A nanobody against a DUF4258 domain-containing protein

The surface covered by this nanobody ran from one face of a helix, across a short turn, and onto neighbouring strands, with aliphatic and aromatic side chains in the middle and charged ones around the rim. It belonged to our target, a DUF4258 domain-containing protein from Chromatiaceae. All structures and outcomes here came from computation, and none from experiment.

The target sequence: MSSHAEEEMLDDNLERKDIENAILKGKIDKKMAHDERGTRYRIEGPVRDGRLIHVICRFRENSNLIIITVYAL

The starting nanobody: QVQLQESGGGLVQPGGSLTLSCAASGYNIFILGTGWFRQAPGKENEGVAAINSLSGDTTYADSVKGRFTISRDNAKDTVYLRMNSLKPEDTAIYYCASRIVIPDRAVIEDYWGQGTQVTVSS

Backbone model:
């Protein structure tokens, strides 16, 4: 998880478990190819307190997920 | 093409043990989580156990807590359900289902296996 994503989690009062839940229960609603590191995806999913969040991420080999940024809606 | 294949079912006496396997295959897939479900004749489909691939967290139905254990291989290709202290009421067809990301298609989809029969009888 990037340091930028960690700062956004604090700003929006989100915990790691919120992010993991949102990814597990969410849907990809946007596919973005913004830089040379590969395709970025936006997942929209719920967290335990009832909010929806967006997770911007990349999928890498061996089921590795890189979380770039997160924010609440 | 993504496929899930269950194995390990069979006939066992009460008090016995079985381990079910759920093997996933497919090109360029990312598995988010896997659950085991069961359906006995005349009953509704029931969630048994689930594991979150991101956190490693597990959940269990009350009827199997302390008896069943879900786990996954470190290579993340296979999920197991170890069933101990089996009872006749555990008799059912057991299905695995996984929530899988397919990046090439930008989708997250649920996939189900075909099921494996578990029969607990004297």
């Amino acid at each position: 998880m990037s340091s930028h994503a960690e700062e956004e989690m604090l700003d929006d009062n989100l915990e790691r478990k919120d992010i993991e839940n949102a990814i597990l229960k969410g849907k990809i609603d946007k596919k973005m190819a913004h830089d040379e590191r590969g395709t970025r995806y936006r997942i929209e999913g719920p967290v335990r307190d009832g909010r929806l969040i967006h997770v911007i991420c990349r999928f890498r080999e061996n089921s590795n997920l890189i979380i770039i940024t997160v924010y609440a809606l | 093409q993504v496929q899930l294949q269950e194995s390990g079912g069979g006939l066992v006496q009460p008090g016995g043990s079985l381990t079910l396997s759920c093997a996933a295959s497919g090109y360029n897939i990312f598995i988010l989580g896997t659950g085991w479900f069961r359906q006995a004749p005349g009953k509704e489909n029931e969630g048994v156990a689930a594991i979150n691939s991101l956190s490693g967290d597990t959940t269990y139905a009350d009827s199997v807590k302390g008896r069943f254990t879900i786990s996954r291989d470190n290579a993340k290709d296979t999920v197991y359900l170890r069933m101990n202290s089996l009872k006749p009421e555990d008799t059912a067809i057991y299905y695995c289902a996984s929530r899988i990301v397919i990046p090439d298609r930008a989708v997250i989809e649920d996939y189900w296996g075909q099921g494996t029969q578990v029969t607990v009888s004297s």

We number residues sequentially along each chain, without an antibody numbering scheme. At the start, the binder's L32 in CDR1 and L54 in CDR2 lay against the target helix, while F30 in CDR1 and much of CDR3 covered the strands. A script chose the changes, all in the binder, and each candidate was built on the current lead and compared with it.

1. Candidate L32I, in CDR1, underperformed the starting design in silico. Like leucine, isoleucine rested against I23 and L24 of the target helix, but the binder's nearby F30 lost touch with target L65. Isoleucine branches closer to the backbone, so it may have fitted less comfortably despite being similarly hydrophobic. We kept leucine.

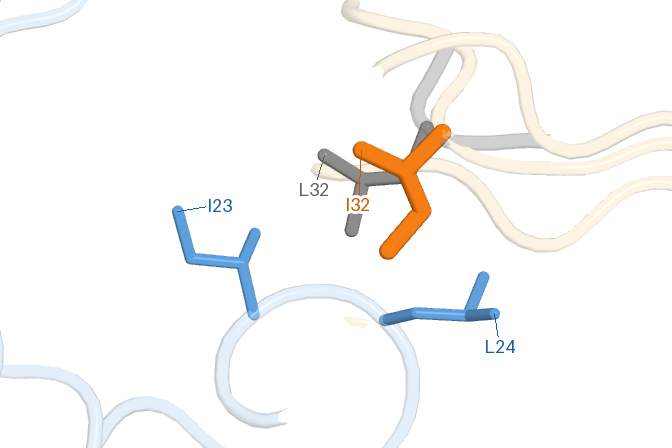
L32I beside target I23 and L24, with the old side chain gray, the new one orange and the target's residues blue. In every panel, a dashed line is a polar contact in that particular model; a bond that most other predictions lack is treated as absent in the text.

2. With R99A/P103N/A106G, all in CDR3, the predicted effect was strongly negative. In the current lead, R99 had hydrogen-bonded to the target backbone at L24 and G26, P103 had lain against target Y41 and F59, and A106 against target K31 and Y41. The candidate could not be placed reliably. Losing a hydrogen-bond donor and nonpolar surface together was a plausible cause, but we could not apportion the blame.

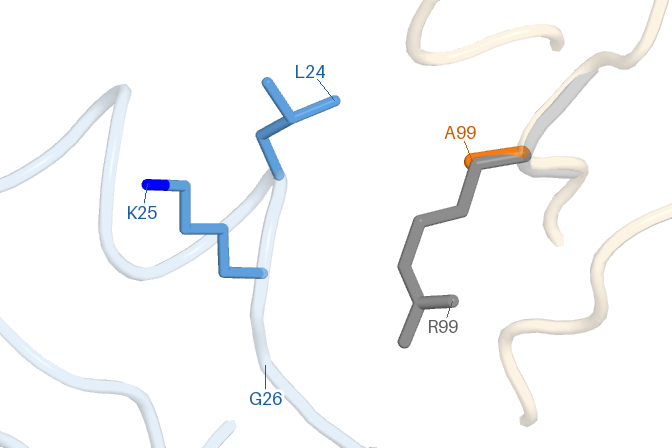
R99A laid onto the earlier design's pose, near target L24, K25 and G26.

3. F30I/N52M/A106D, with a change in each CDR, ranked far worse and gave no trustworthy binding mode. The binder's F30 had spanned target F59, S63, N64 and L65, whereas N52 had only grazed the target helix. Isoleucine may have covered less than the ring did, and aspartate may have been awkward beside target Y41, but neither was tested alone.

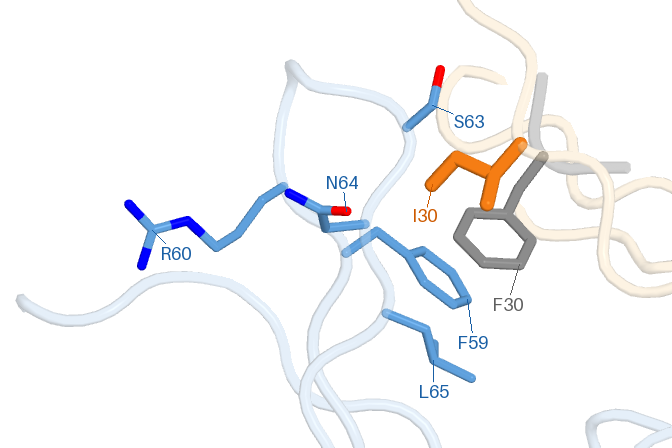
F30I near target F59, S63, N64 and L65.

4. D57S, in CDR2, left the ranking about where it was. The aspartate had only brushed target K17, and serine made no lasting contact, so there was apparently little to lose. The starting design remained the current lead.

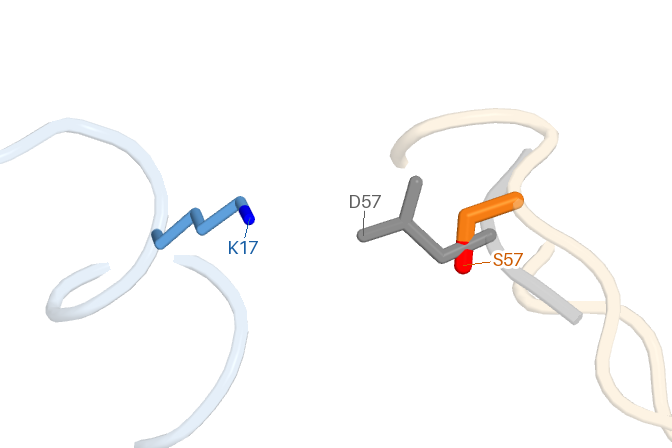
D57S near target K17.

5. Candidate N28K/I100M/P103L outperformed the current lead in silico. Binder positions 28, in CDR1, and 100, in CDR3, had no sustained target contact before or after. In CDR3, L103 kept proline's backbone hydrogen bond to target Y41 and its packing against Y41 and F59. Elsewhere, the binder's N52 settled against target L24, S55 met target E20, and D104 gained a backbone hydrogen bond to target K31, although R99 lost its bond to target G26. Leucine might have let the loop seat better, but this comparison could not separate the changes. All three were carried forward.

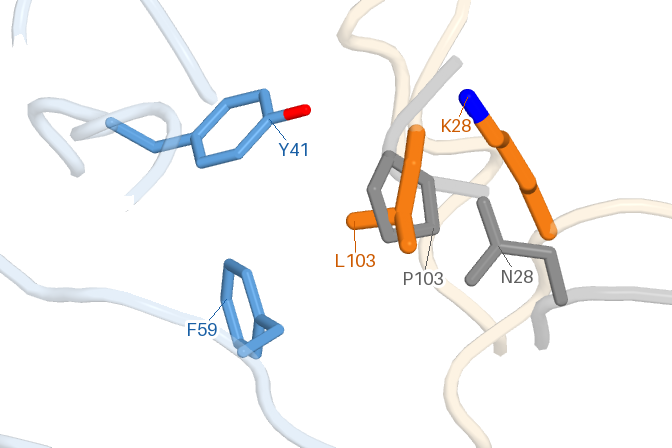
P103L and N28K, with target Y41 and F59.

6. We saw D57S again, now on the new lead, and the predicted effect was neutral. Here the binder's D57 had formed a full salt bridge with target K17, which serine gave up. Exposed ion pairs often contribute little because water solvates both partners well, and that may have applied here. Aspartate stayed.

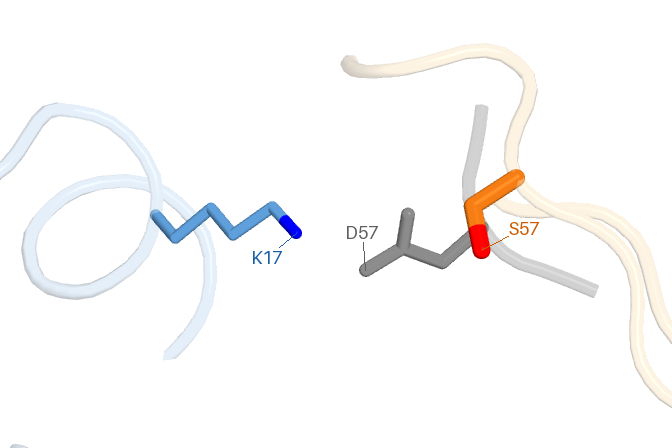
D57S beside target K17.

7. For S55G/D57E/V101P, the ranking was far worse, and the model found no convincing complex. In CDR2, S55 had touched target E20 and D57 had paired with target K17; in CDR3, V101 had leaned against target F59. Glutamate preserved the charge, but glycine loosens a backbone and proline restricts one, so altered loop shapes were a possible explanation.

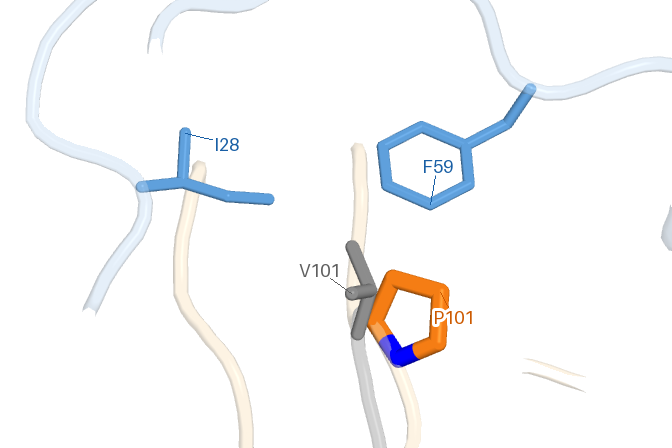
V101P near target I28 and F59.

8. N52Y/R99Y/D104Y underperformed by a wide margin in silico. The binder's Y52, in CDR2, and Y99, in CDR3, both still touched target L24, and Y99 retained a hydrogen bond to its backbone. However, Y104 lost the backbone bond to target K31, binder S55 left target E20, and binder I108 left target K27. The binder's D57 also came close to target E20, bringing like charges together. The bulky rings may collectively have shifted the fit.

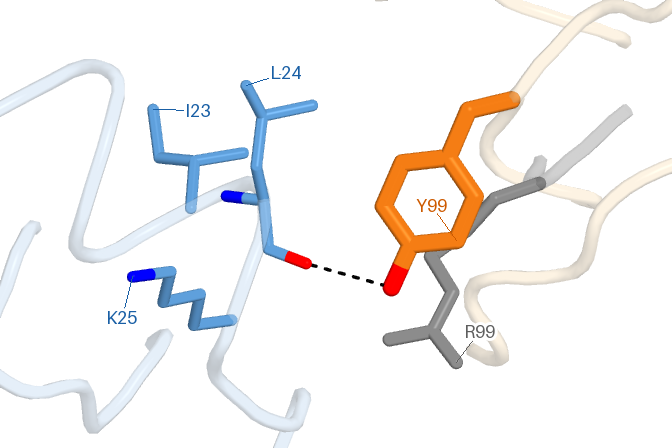
R99Y beside target I23, L24 and K25.

9. Shrinking a CDR3 side chain with V101A made no appreciable difference to the ranking. Alanine still reached target F59, which suggested that a methyl group sufficed there. The binder's L32 lost its contacts with target I23 and L24, at no evident cost. The current lead kept valine.

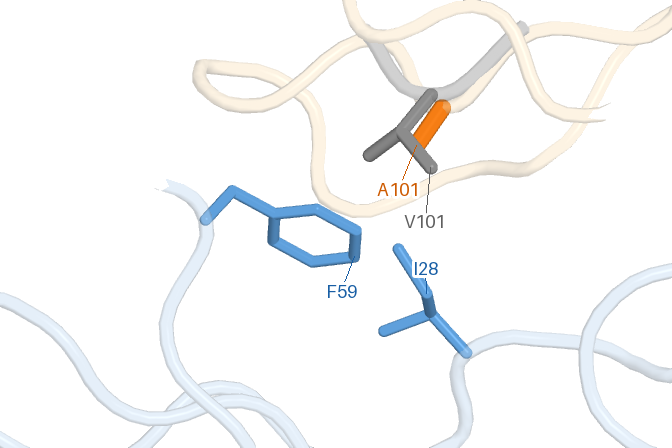
V101A beside target I28 and F59.

10. The predicted effect of L32E, in CDR1, was strongly negative. Leucine had sat against target I23 and L24, and with glutamate no dependable placement emerged. Since those contacts had just proved dispensable, the likelier problem was the charge itself: a carboxylate beside hydrophobic residues gives up water and finds no partner in return.

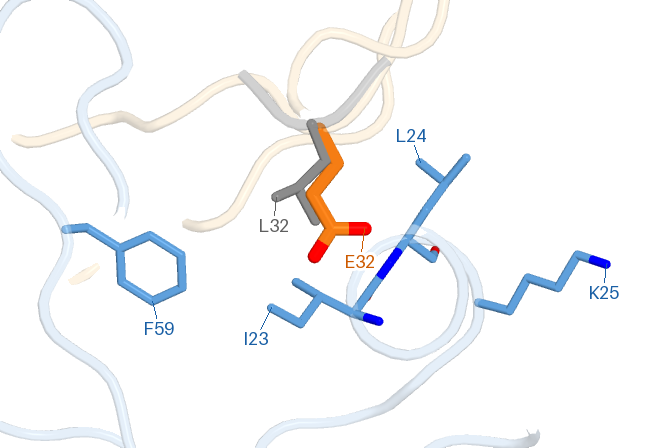
L32E laid onto the earlier design's pose, near target I23, L24, K25 and F59.

11. Candidate F30L/N52V/S55N ranked far below the current lead, with its position on the target unresolved. The binder's F30 had covered target F59, S63 and N64, while N52 and S55 had met the target helix at L24 and E20. Leucine kept the hydrophobicity of the CDR1 ring without its flat face, which may have mattered, though the CDR2 changes could equally have been responsible.

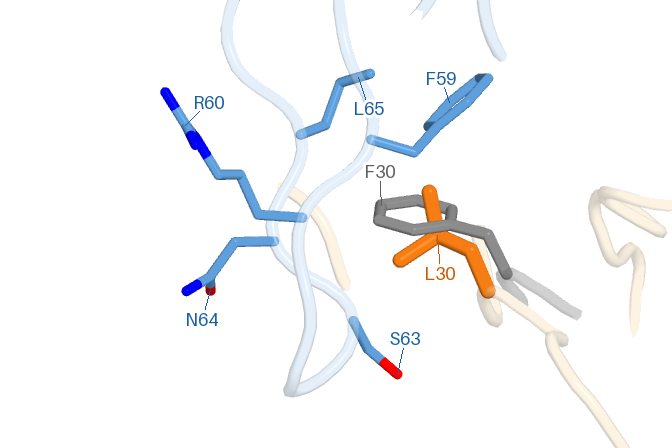
F30L near target F59, S63, N64 and L65.

12. I108V, in CDR3, underperformed in silico. Isoleucine had reached both K27 and I28 on a target strand; valine, a carbon shorter, reached only I28. The binder's V101 picked up a contact with target I28, while its L32 lost target I23. We inferred that the extra reach was useful, perhaps for meeting the aliphatic stem of the lysine, and kept isoleucine.

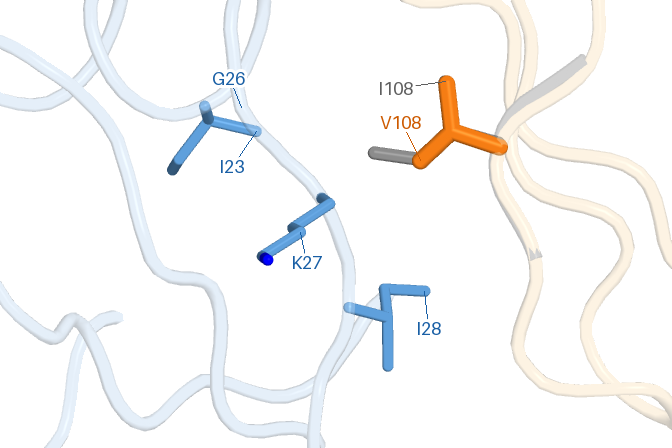
I108V beside target I23, G26, K27 and I28.

13. F30L/S55D/I108T had a large negative predicted effect, and the docking became unreliable. It removed the binder's ring from beside target F59, put an acid where serine had touched the acidic target E20, and made the side chain facing target K27 and I28 smaller and more polar. Each was a plausible liability, and we could not tell which dominated.

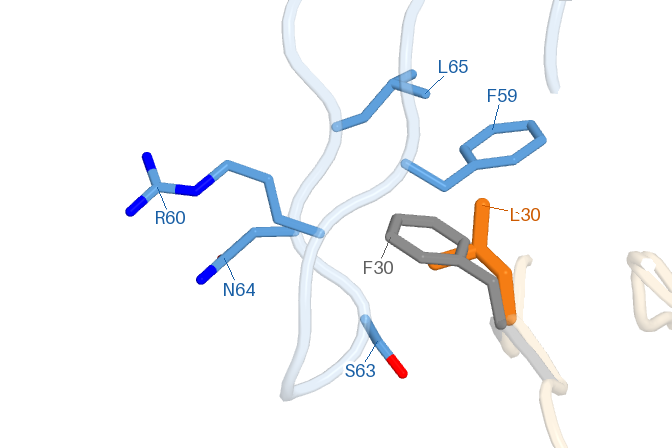
F30L near target F59, R60, S63, N64 and L65.

14. G33L, in CDR1, ranked better than the current lead. Like glycine, leucine only skimmed target L24. Meanwhile, the binder's L32 and N52 lost contact with that residue, and S55 lost target E20, so the contacts did not explain the gain. Leucine might have steadied the binder's own loops, but that was conjecture. We carried it forward.

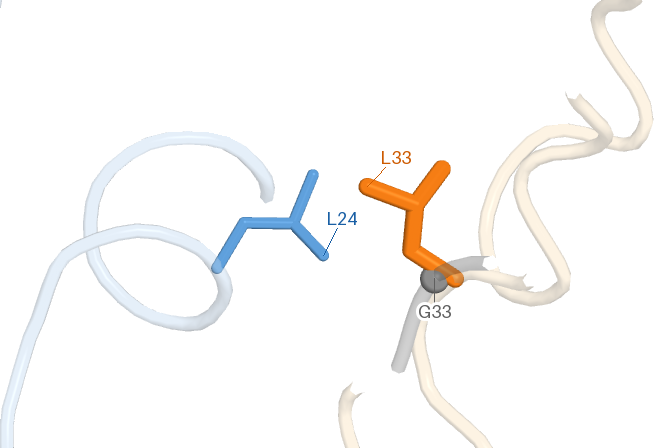
G33L near target L24.

15. With L54I/D57S/A106L, the candidate ranked worse. In CDR2, I54 kept target I23, L24 and L65 but lost E20, and S57 gave up the salt bridge to target K17. In CDR3, L106 added target I28 to alanine's contacts with K31 and Y41. Yet the backbone hydrogen bonds from binder L103 to target Y41 and from binder D104 to target K31 disappeared. In the framework, R72 lost a hydrogen bond to target S63, while N74 met target N62. D57S alone had been neutral on earlier leads, so suspicion fell on the other changes.

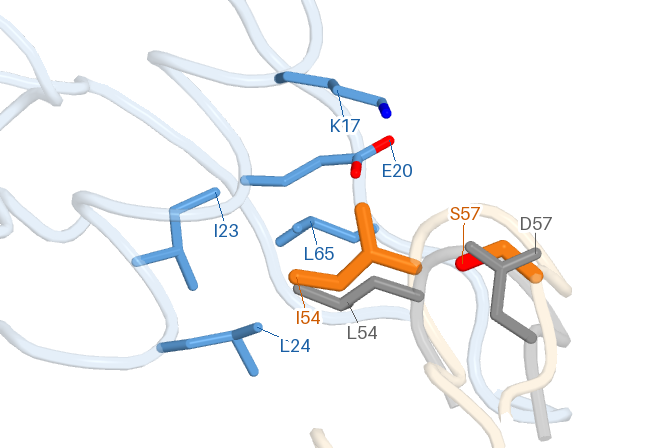
L54I and D57S, with target K17, E20, I23, L24 and L65.

16. L54I/R99P/L103Y fell far short of the current lead in silico and yielded no credible arrangement. The binder's L54 had bridged the target helix and L65, R99 had bonded to the backbone of target L24, and L103 had lain against target Y41 and F59. Proline could not supply arginine's hydrogen bond, and tyrosine may have crowded the target's rings, though neither effect was isolated.

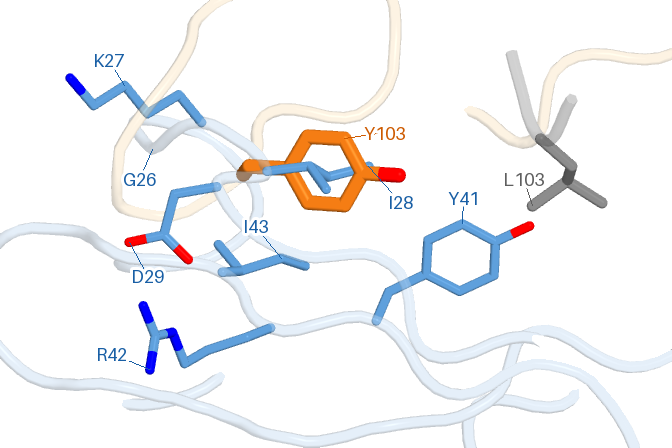
L103Y laid onto the earlier design's pose, near target K27, I28, Y41 and I43.

17. L103P restored the original CDR3 residue, and the predicted effect was negative. Proline kept the backbone hydrogen bond to target Y41 and the contacts with Y41 and F59, while the binder's L54 lost target L65. This single change showed that leucine was favored in this background, supporting a role for it in candidate 5. Its longer side chain or freer backbone may have improved the fit, and it stayed.

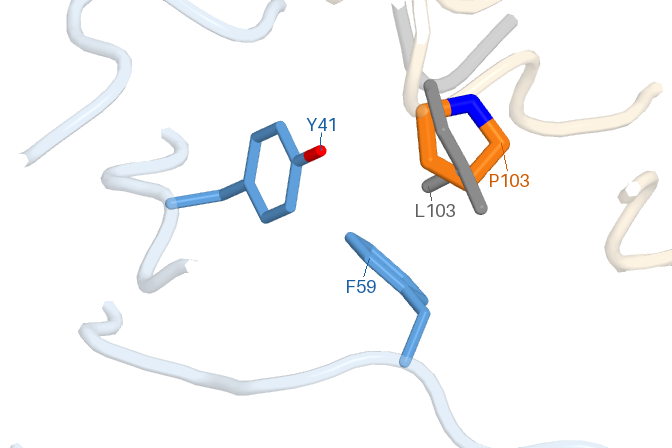
L103P beside target Y41 and F59.

The best design overall was candidate 14, carrying N28K/G33L/I100M/P103L. It ranked far better than the start, with moderate confidence in its predicted interface, and whether it really binds remained unknown.

Its sequence: QVQLQESGGGLVQPGGSLTLSCAASGYKIFILLTGWFRQAPGKENEGVAAINSLSGDTTYADSVKGRFTISRDNAKDTVYLRMNSLKPEDTAIYYCASRMVILDRAVIEDYWGQGTQVTVSS

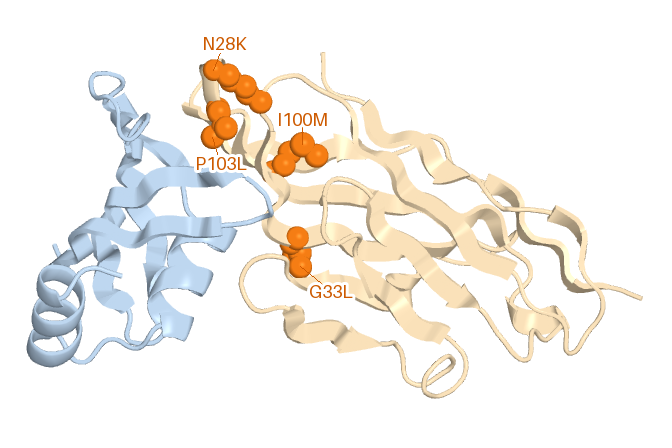
The whole final complex, with the target pale blue, the binder pale orange and the side chains that differ from the start as orange spheres.

So what did this target want? The predictions favored hydrophobic side chains of particular shapes. Single changes supported leucine over proline at binder position 103, against target Y41 and F59; isoleucine over valine at 108, against target K27 and I28; and leucine over isoleucine or glutamate at 32, beside target I23. Leucine also ranked above glycine at binder position 33, with little direct contact.

The favored design also kept the binder's F30 against target F59, L54 across the target helix and L65, and a small A106 beside target K31 and Y41. Its hydrogen bonds linked binder R99 to the backbone of target L24, R72 to target S63, and positions 103 and 104, through backbone bonds, to target Y41 and K31. Evidence for keeping F30, L54, R99 and A106 came only from combined changes. Binder position 57 tolerated serine, and 101 tolerated alanine.

The predictions argued against charge at binder position 32 and shortening at 108 and, more tentatively, against replacing the ring at 30 or putting proline at 99 or 101. Above all, they favored well-fitted nonpolar cover for the target's helix face and aromatic patch, with the CDR3 backbone bonds to Y41 and K31 intact.